The target is a MarR family transcriptional regulator.

Target sequence: MLMKALDFIQIFASNVRRLDFRLSSAQVILAVIAGYRRHSTITEATRLHPNTVTNILQDLIAQGYVNRIGDGRPYVYRPTADGEQLAGNLLDKNTFPGT

Starting binder sequence: SEAMRRAVEKGLKVGYDALDGKITAETAAEKIADIIAKEYPGVSPAYKAEIEKVVKEMLEIMKALQPEGIGEQELVFSLVYILYEVEN

The two are predicted to dock like this:
Amino acid sequence: MLMKALDFIQIFASNVRRLDFRLSSAQVILAVIAGYRRHSTITEATRLHPNTVTNILQDLIAQGYVNRIGDGRPYVYRPTADGEQLAGNLLDKNTFPGT
Amino acid sequence: SEAMRRAVEKGLKVGYDALDGKITAETAAEKIADIIAKEYPGVSPAYKAEIEKVVKEMLEIMKALQPEGIGEQELVFSLVYILYEVEN
């Protein structure tokens, strides 16, 4: 069962603020959760500036939400268990009866 | 999952076309619901119609917010939310 679009947008904004996240940072981690694994594809998916994506990924790695894998040809980004938990909190499954 | 990545990838192309004004929110919502139903065959026709309605409403809100410069930043979230619900 899906919520009304306006209600769900308001809930997402509330979760981003409650978790002390920026909207752009939330978009990046959700793109990684969705399966985007490379800087270029994450940038295309989010329509953020490439430098913004670089900075967010660095922050997410430092926070333990994303791992960077490989030798730079290209780097591959994957969510950690903490990153998966963060994504769940951003989506607030308790507000949407998920079971 | 690969189904989620494929659905998000295809859905983003269509959703951004709507936000760029190349197609209507109604057309984009229909296409996105079709994409999701194809990637997730267990989606009933009634649930597909619900998805289409929600996507249309989300795109209309995002288009209304574009003059403020913030509408496009919610497209990834919207698709991931819907697909998360579809998988659960």

All structures here are computer models, and every effect on binding is predicted from them rather than measured.

## Mutant 1: p.Arg5Phe

Arg5, in the binder's first helix, lies against Gly35 in a target loop. With phenylalanine in its place, predicted binding is improved. The ring keeps that contact and adds target Ala34 and Tyr36, so a flat, nonpolar side chain probably covers this patch better than a flexible, charged one. This mutant becomes the template, the design on which further mutations are made.

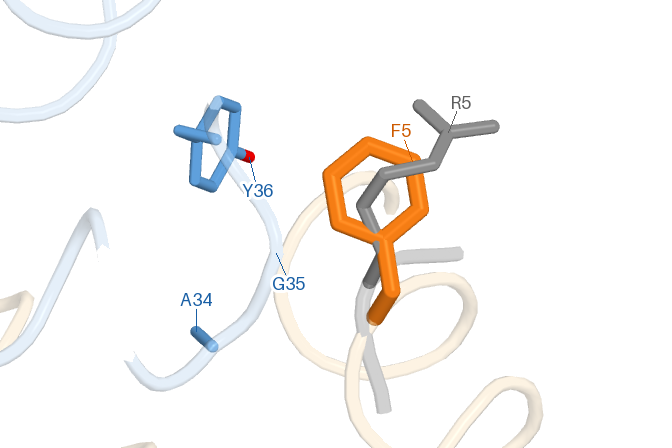
Close-up of p.Arg5Phe, with the old side chain gray, the new one orange, and target Ala34, Gly35 and Tyr36 blue. Throughout, dashed lines are the polar contacts of just the one model drawn; the text goes by what most predictions agree on, which may be fewer bonds.

## Mutant 2: p.Leu75Ser

Leu75, in binder helix 4, only grazes target Gln27. Changing it to serine makes predicted binding far weaker, and the mutant cannot be placed on the target with confidence. So slight a contact does not explain the loss; the leucine may instead support the binder's own fold. The template keeps Leu75.

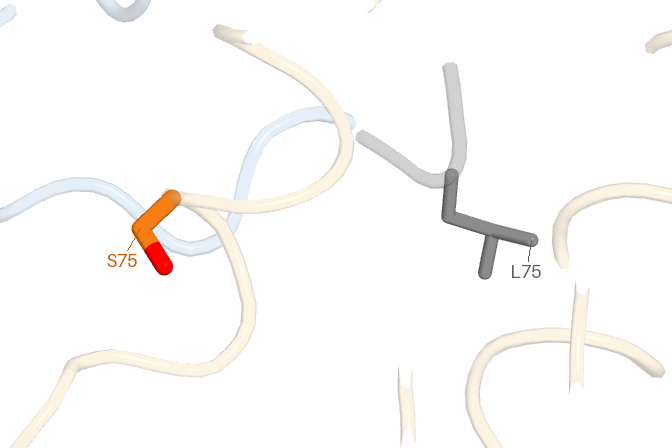
The p.Leu75Ser mutant laid onto the template's pose, with no target residue near enough to draw.

## Mutant 3: p.Phe77Pro

Phe77 in binder helix 4 contacts target Phe8, Phe12, Leu30 and Leu91, and has a backbone hydrogen bond with target Gln27. On substituting proline, predicted affinity rises sharply, and the mutation joins the template.

Pro77 sits against target Phe12, Gln27 and Leu30, and the interface adjusts around it. Binder Phe5 gains a backbone-to-backbone hydrogen bond with target Ala34, and binder Tyr81 trades target Leu91 for Leu2. Binder Gln73 now rests against target Gln27 without its backbone hydrogen bond, while binder Val76 leaves target Thr46. A compact ring may let the helix seat better than the bulky phenylalanine allows.

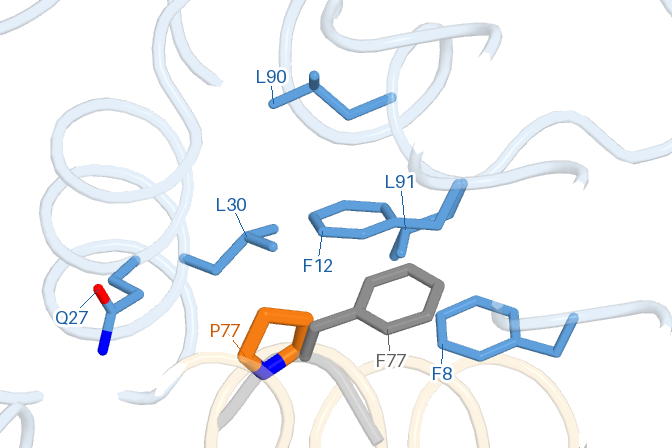
The p.Phe77Pro site with target Phe8, Phe12, Gln27, Leu30, Leu90 and Leu91.

## Mutant 4: p.Tyr81Ile/p.Glu85Tyr

Both positions lie in binder helix 4. Tyr81 touches target Leu2, Met3 and Phe8 and hydrogen-bonds to the Met3 backbone, while Glu85 touches Leu2. Together the mutations are predicted to be very harmful, and neither is kept.

Ile81 contacts target Phe8 and Leu91, and Tyr85 lies on target Met3 and Phe8 while bonding to the backbone of Leu91 and Lys93. However, both lose target Leu2, binder Glu50 stops packing against it, and binder Ile61 loses target Ala5 and Leu6. A loosened hold on the target's N-terminus may outweigh the gains, though the blame cannot be divided between the mutations.

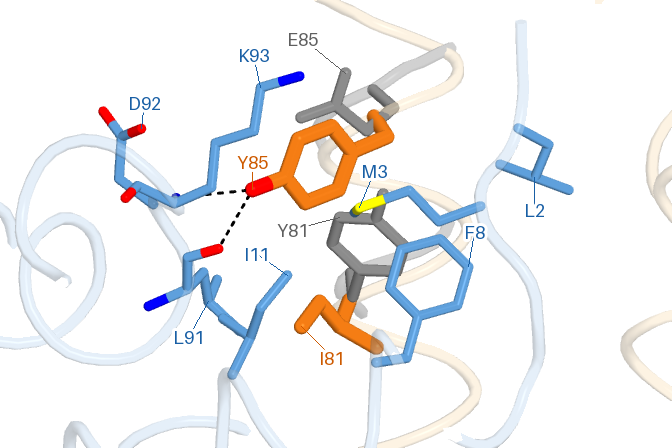
View of p.Tyr81Ile/p.Glu85Tyr with target residues including Leu2, Met3, Phe8, Leu91 and Lys93.

## Mutant 5: p.Tyr81Met

Here binder Tyr81 alone gives way to methionine, at its site beside target Leu2, Met3 and Phe8. Predicted binding is reduced, so the tyrosine stays. Met81 keeps target Phe8 and reaches Phe12 and Leu91, but gives up Leu2 and Met3, including the hydrogen bond. New contacts from binder Val54 and Glu85 to target Phe8 do not compensate. An aromatic ring probably bridges the target's N-terminal loop and first helix better than a flexible chain does.

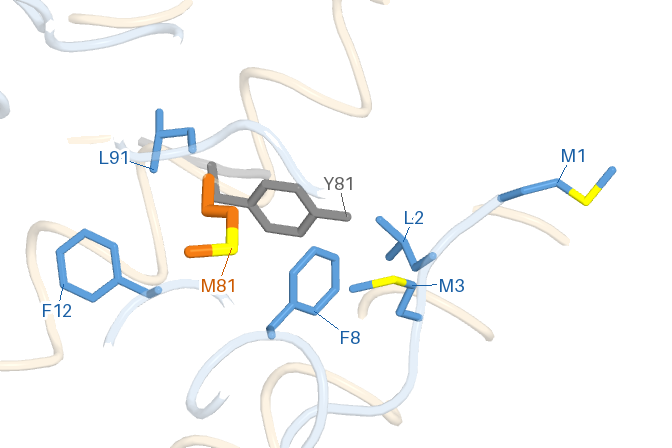
The p.Tyr81Met site with target Met1, Leu2, Met3, Phe8, Phe12 and Leu91.

## Mutant 6: p.Met58Phe

Met58, in binder helix 3, rests on target Ala5 and Phe8. Phenylalanine leaves predicted binding essentially unchanged and is not adopted. The ring keeps both contacts and adds target Ile9, while binder Glu57 gains a hydrogen bond to the target's Ala5 backbone. Methionine seems to cover this hydrophobic surface adequately already.

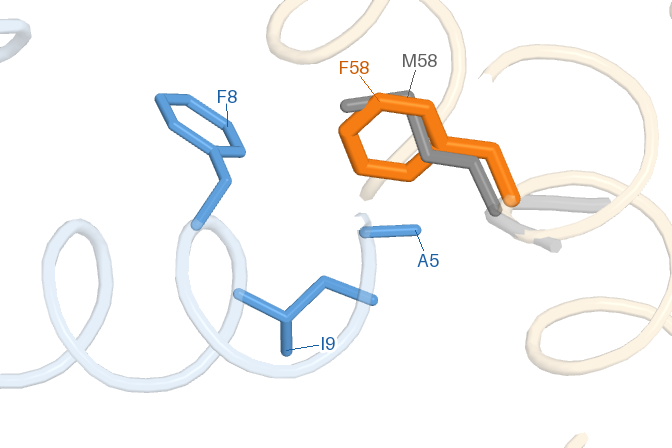
Close-up of p.Met58Phe beside target Ala5, Phe8 and Ile9.

## Mutant 7: p.Glu9Ala/p.Glu85Ser

Glu9 in binder helix 1 brushes target Tyr36, and binder Glu85 lies against target Leu2. Shortening both is predicted to be harmless but no help, and the template stands. Ala9 remains marginal to Tyr36, and Ser85 hardly reaches Leu2, suggesting that neither carboxylate contributes much.

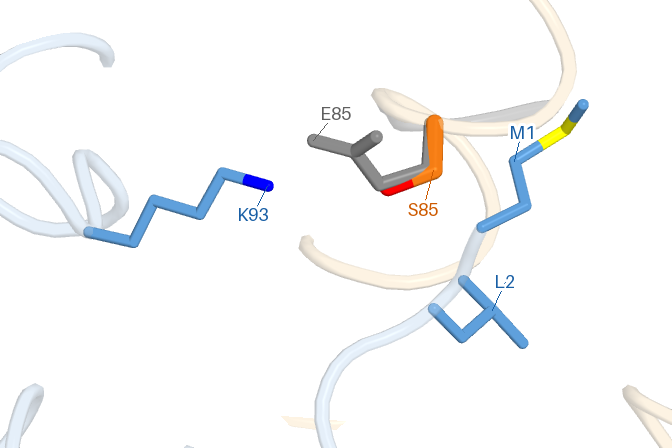
The p.Glu85Ser mutation with target Met1, Leu2 and Lys93.

## Mutant 8: p.Met4Glu

Met4, early in binder helix 1, contacts target Ala34. Predicted affinity holds about level with glutamate, which is not carried forward. Glu4 only skims target Ile33 and Ala34, and binder Phe5 loses its packing and hydrogen bond with Ala34. Binder Glu85 meanwhile forms a salt bridge with target Lys93. Either these changes offset each other or each matters little.

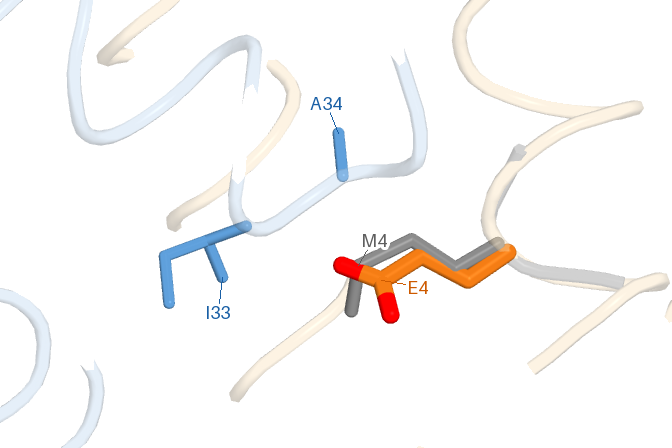
View of p.Met4Glu next to target Ile33 and Ala34.

## Mutant 9: p.Gln73Ser

In binder helix 4, Gln73 lies against target Leu23 and Gln27. The change to serine is expected to have little effect on affinity, and the template keeps glutamine. Ser73 retains only Leu23, so packing against Gln27 from this position appears dispensable.

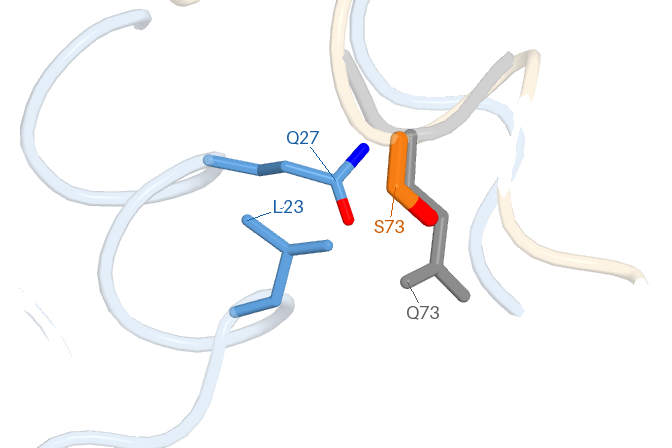
The p.Gln73Ser site with target Leu23 and Gln27.

## Mutant 10: p.Ser78Ala

Ser78, also in binder helix 4, is just within reach of target Phe8. With alanine, predicted binding is about the same, so serine remains. Ala78 makes an equally faint contact, suggesting that the hydroxyl does little. The salt bridge between binder Glu85 and target Lys93 reappears without evident benefit.

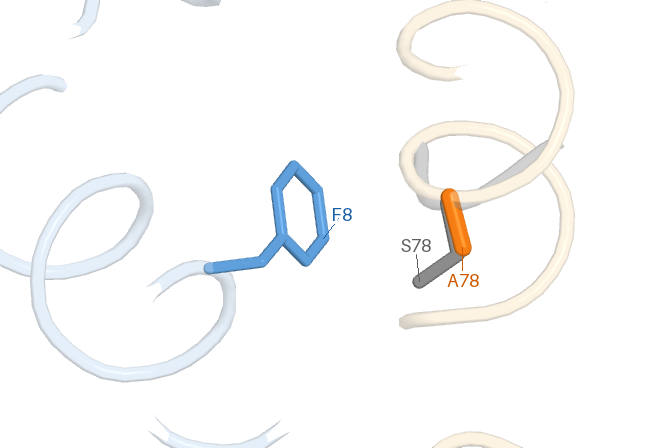
Close-up of p.Ser78Ala near target Phe8.

## Mutant 11: p.Glu50Tyr

Glu50 in binder helix 3 touches target Met1 and Leu2 and hydrogen-bonds to the Leu2 backbone. Tyrosine is predicted to be neutral and is left out. Tyr50 keeps both interactions with Leu2 but loses Met1. Binder Tyr47 and Ile51 release that leucine as binder Ile82 picks it up, so the target's N-terminus may accept several comparable arrangements.

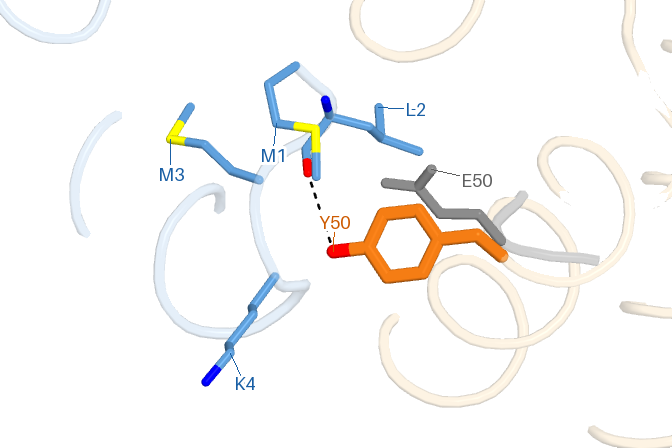
View of p.Glu50Tyr with target Met1, Leu2, Met3 and Lys4.

## Mutant 12: p.Glu9Lys

This mutation reverses the charge of binder Glu9, at the fringe of target Tyr36. Predicted affinity hardly moves, and the template stays as it is. Lys9 is just as peripheral. As alanine is also tolerated in mutant 7, charge here probably matters little.

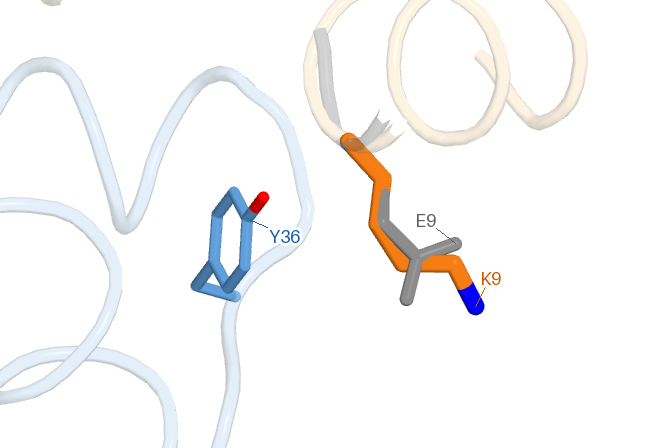
The p.Glu9Lys site beside target Tyr36.

## Mutant 13: p.Glu74Leu/p.Tyr84Arg

In binder helix 4, Glu74 makes glancing contact with target Ile9, Phe12 and Leu23, while Tyr84 rests on target Leu91. The pair of mutations is expected to enhance affinity, and both enter the template.

Leu74 now packs against Ile9, Phe12 and Leu23, whereas Arg84 only skirts target Ile33, Glu84, Ala87, Gly88 and Leu91. Target Gln27 gains a hydrogen bond from binder Gln73 and loses contact with binder Pro77. Replacing a carboxylate with leucine on a hydrophobic patch is a plausible explanation, but neither mutation is tested alone, so the credit belongs to the pair.

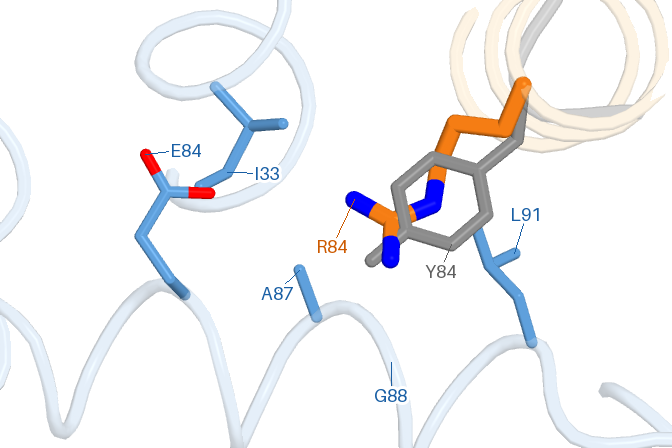
The p.Tyr84Arg mutation with target Ile33, Glu84, Ala87, Gly88 and Leu91.

## Mutant 14: p.Glu50Arg/p.Ile70Ala

Binder Glu50 contacts target Met1 and Leu2, and Ile70 in binder helix 4 lightly touches target Leu23. Predicted binding is unchanged, and neither mutation is retained. Arg50 loses Met1 but still lies on Leu2 and bonds to its backbone, while Ala70 stays at the edge of Leu23. A backbone offers both donors and acceptors, which may explain why either charge serves at position 50.

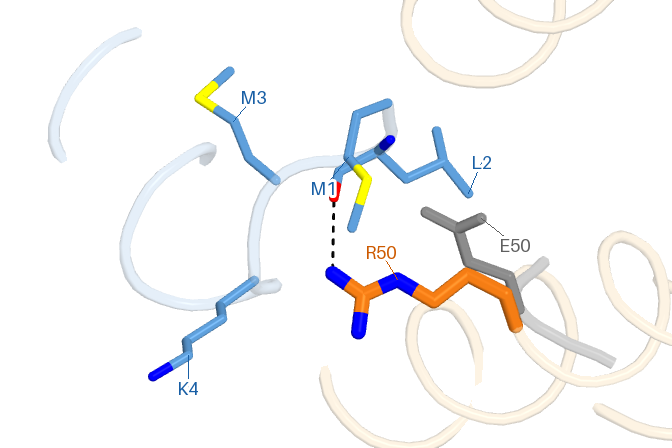
Close-up of p.Glu50Arg with target Met1, Leu2, Met3 and Lys4.

## Mutant 15: p.Val54Leu

Val54 in binder helix 3 sits against target Leu2 and Ala5. Leucine makes predicted binding neither appreciably stronger nor weaker, so valine stays. Leu54 adds target Lys4, but binder Glu50 loses target Met1 and its hydrogen bond to Leu2, and binder Ile51 loses its Leu2 contact. The extra bulk seems merely to redistribute the contacts.

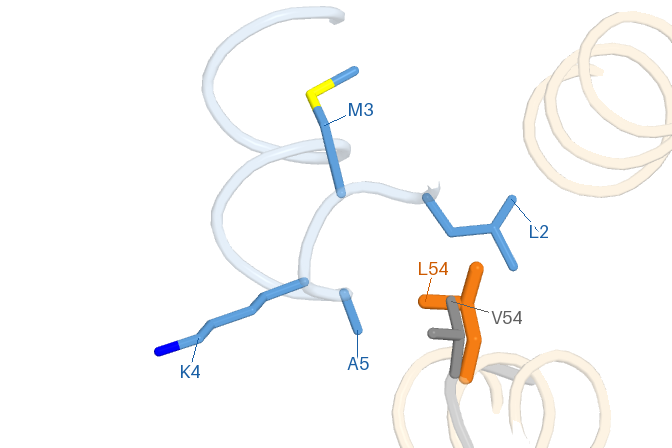
View of p.Val54Leu with target Leu2, Met3, Lys4 and Ala5.

## Mutant 16: p.Ile61Val

Further along binder helix 3, Ile61 touches target Ala5, Leu6 and Ile9. Trimming it to valine is predicted to be harmless, with no gain to carry forward. Val61 loses Ala5 but keeps Leu6 and Ile9, which apparently provide enough hydrophobic contact.

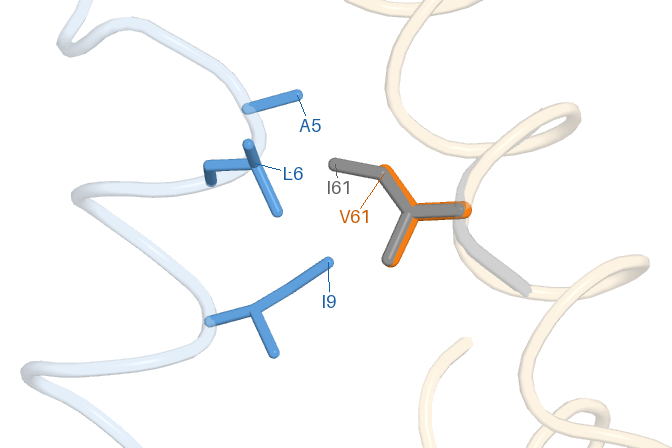
The p.Ile61Val site with target Ala5, Leu6 and Ile9.

## Mutant 17: p.Val54Thr/p.Tyr81Phe

Binder Val54, against target Leu2 and Ala5, acquires a hydroxyl. Binder Tyr81, which touches target Leu2, Met3 and Phe8 and bonds to the Met3 backbone, loses one. Predicted affinity is about the same, and the template is retained.

Thr54 keeps only Leu2. Phe81 contacts target Met3, Phe8 and Lys93 without the hydrogen bond, and binder Glu85 forms a salt bridge with that lysine. Set beside the methionine mutant, this suggests that the ring at position 81 matters more than its hydroxyl, although the accompanying changes could mask a cost.

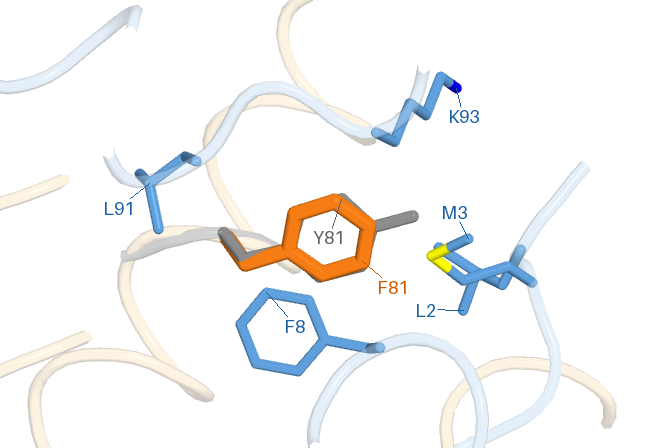
Close-up of p.Tyr81Phe with target Leu2, Met3, Phe8, Leu91 and Lys93.

## The resulting design

The best of the series is mutant 13, which carries p.Arg5Phe/p.Glu74Leu/p.Phe77Pro/p.Tyr84Arg. Its predicted binding is far stronger than that of the starting design, and its interface is modelled with confidence.

Final binder sequence: SEAMFRAVEKGLKVGYDALDGKITAETAAEKIADIIAKEYPGVSPAYKAEIEKVVKEMLEIMKALQPEGIGEQLLVPSLVYILREVEN

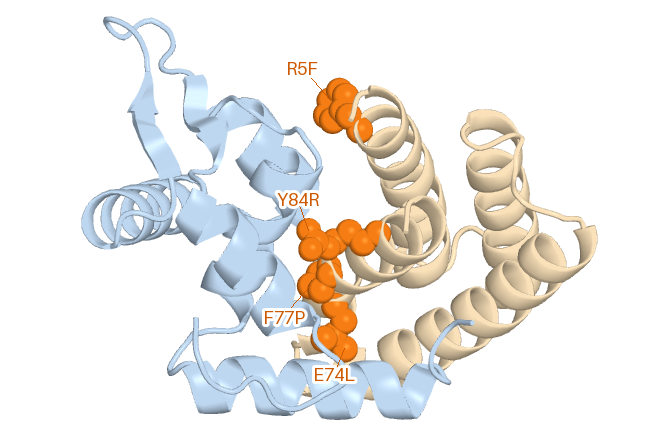
The whole final complex, with the target pale blue, the binder pale orange, and side chains that differ from the start as orange spheres.

## What this target wants from a binder

The predictions favor a largely hydrophobic interface centred on binder helix 4. Proline is preferred to phenylalanine at position 77, against target Phe12 and Leu30, with binder Val76 and Val80 also covering Leu30. Binder Leu74, facing target Ile9, Phe12 and Leu23, is favored in combination with binder Arg84. Position 81 appears to need an aromatic ring against target Met3 and Phe8.

In binder helix 1, phenylalanine is preferred to arginine at position 5, over target Ala34 to Tyr36. In helix 3, nonpolar side chains at 54, 58 and 61 cover the target's N-terminal region, with some latitude in size. Binder Leu12 and Tyr16 contact target Ala45, and binder Asp20 and Glu72 form salt bridges with target Arg47, though no mutant tests these positions.

The substitutions tried at binder positions 4, 9, 50, 70, 73 and 78 make little predicted difference. The predictions argue against serine in place of Leu75, despite its slight contact with the target, and against an aliphatic side chain at position 81, even when it brings new contacts elsewhere.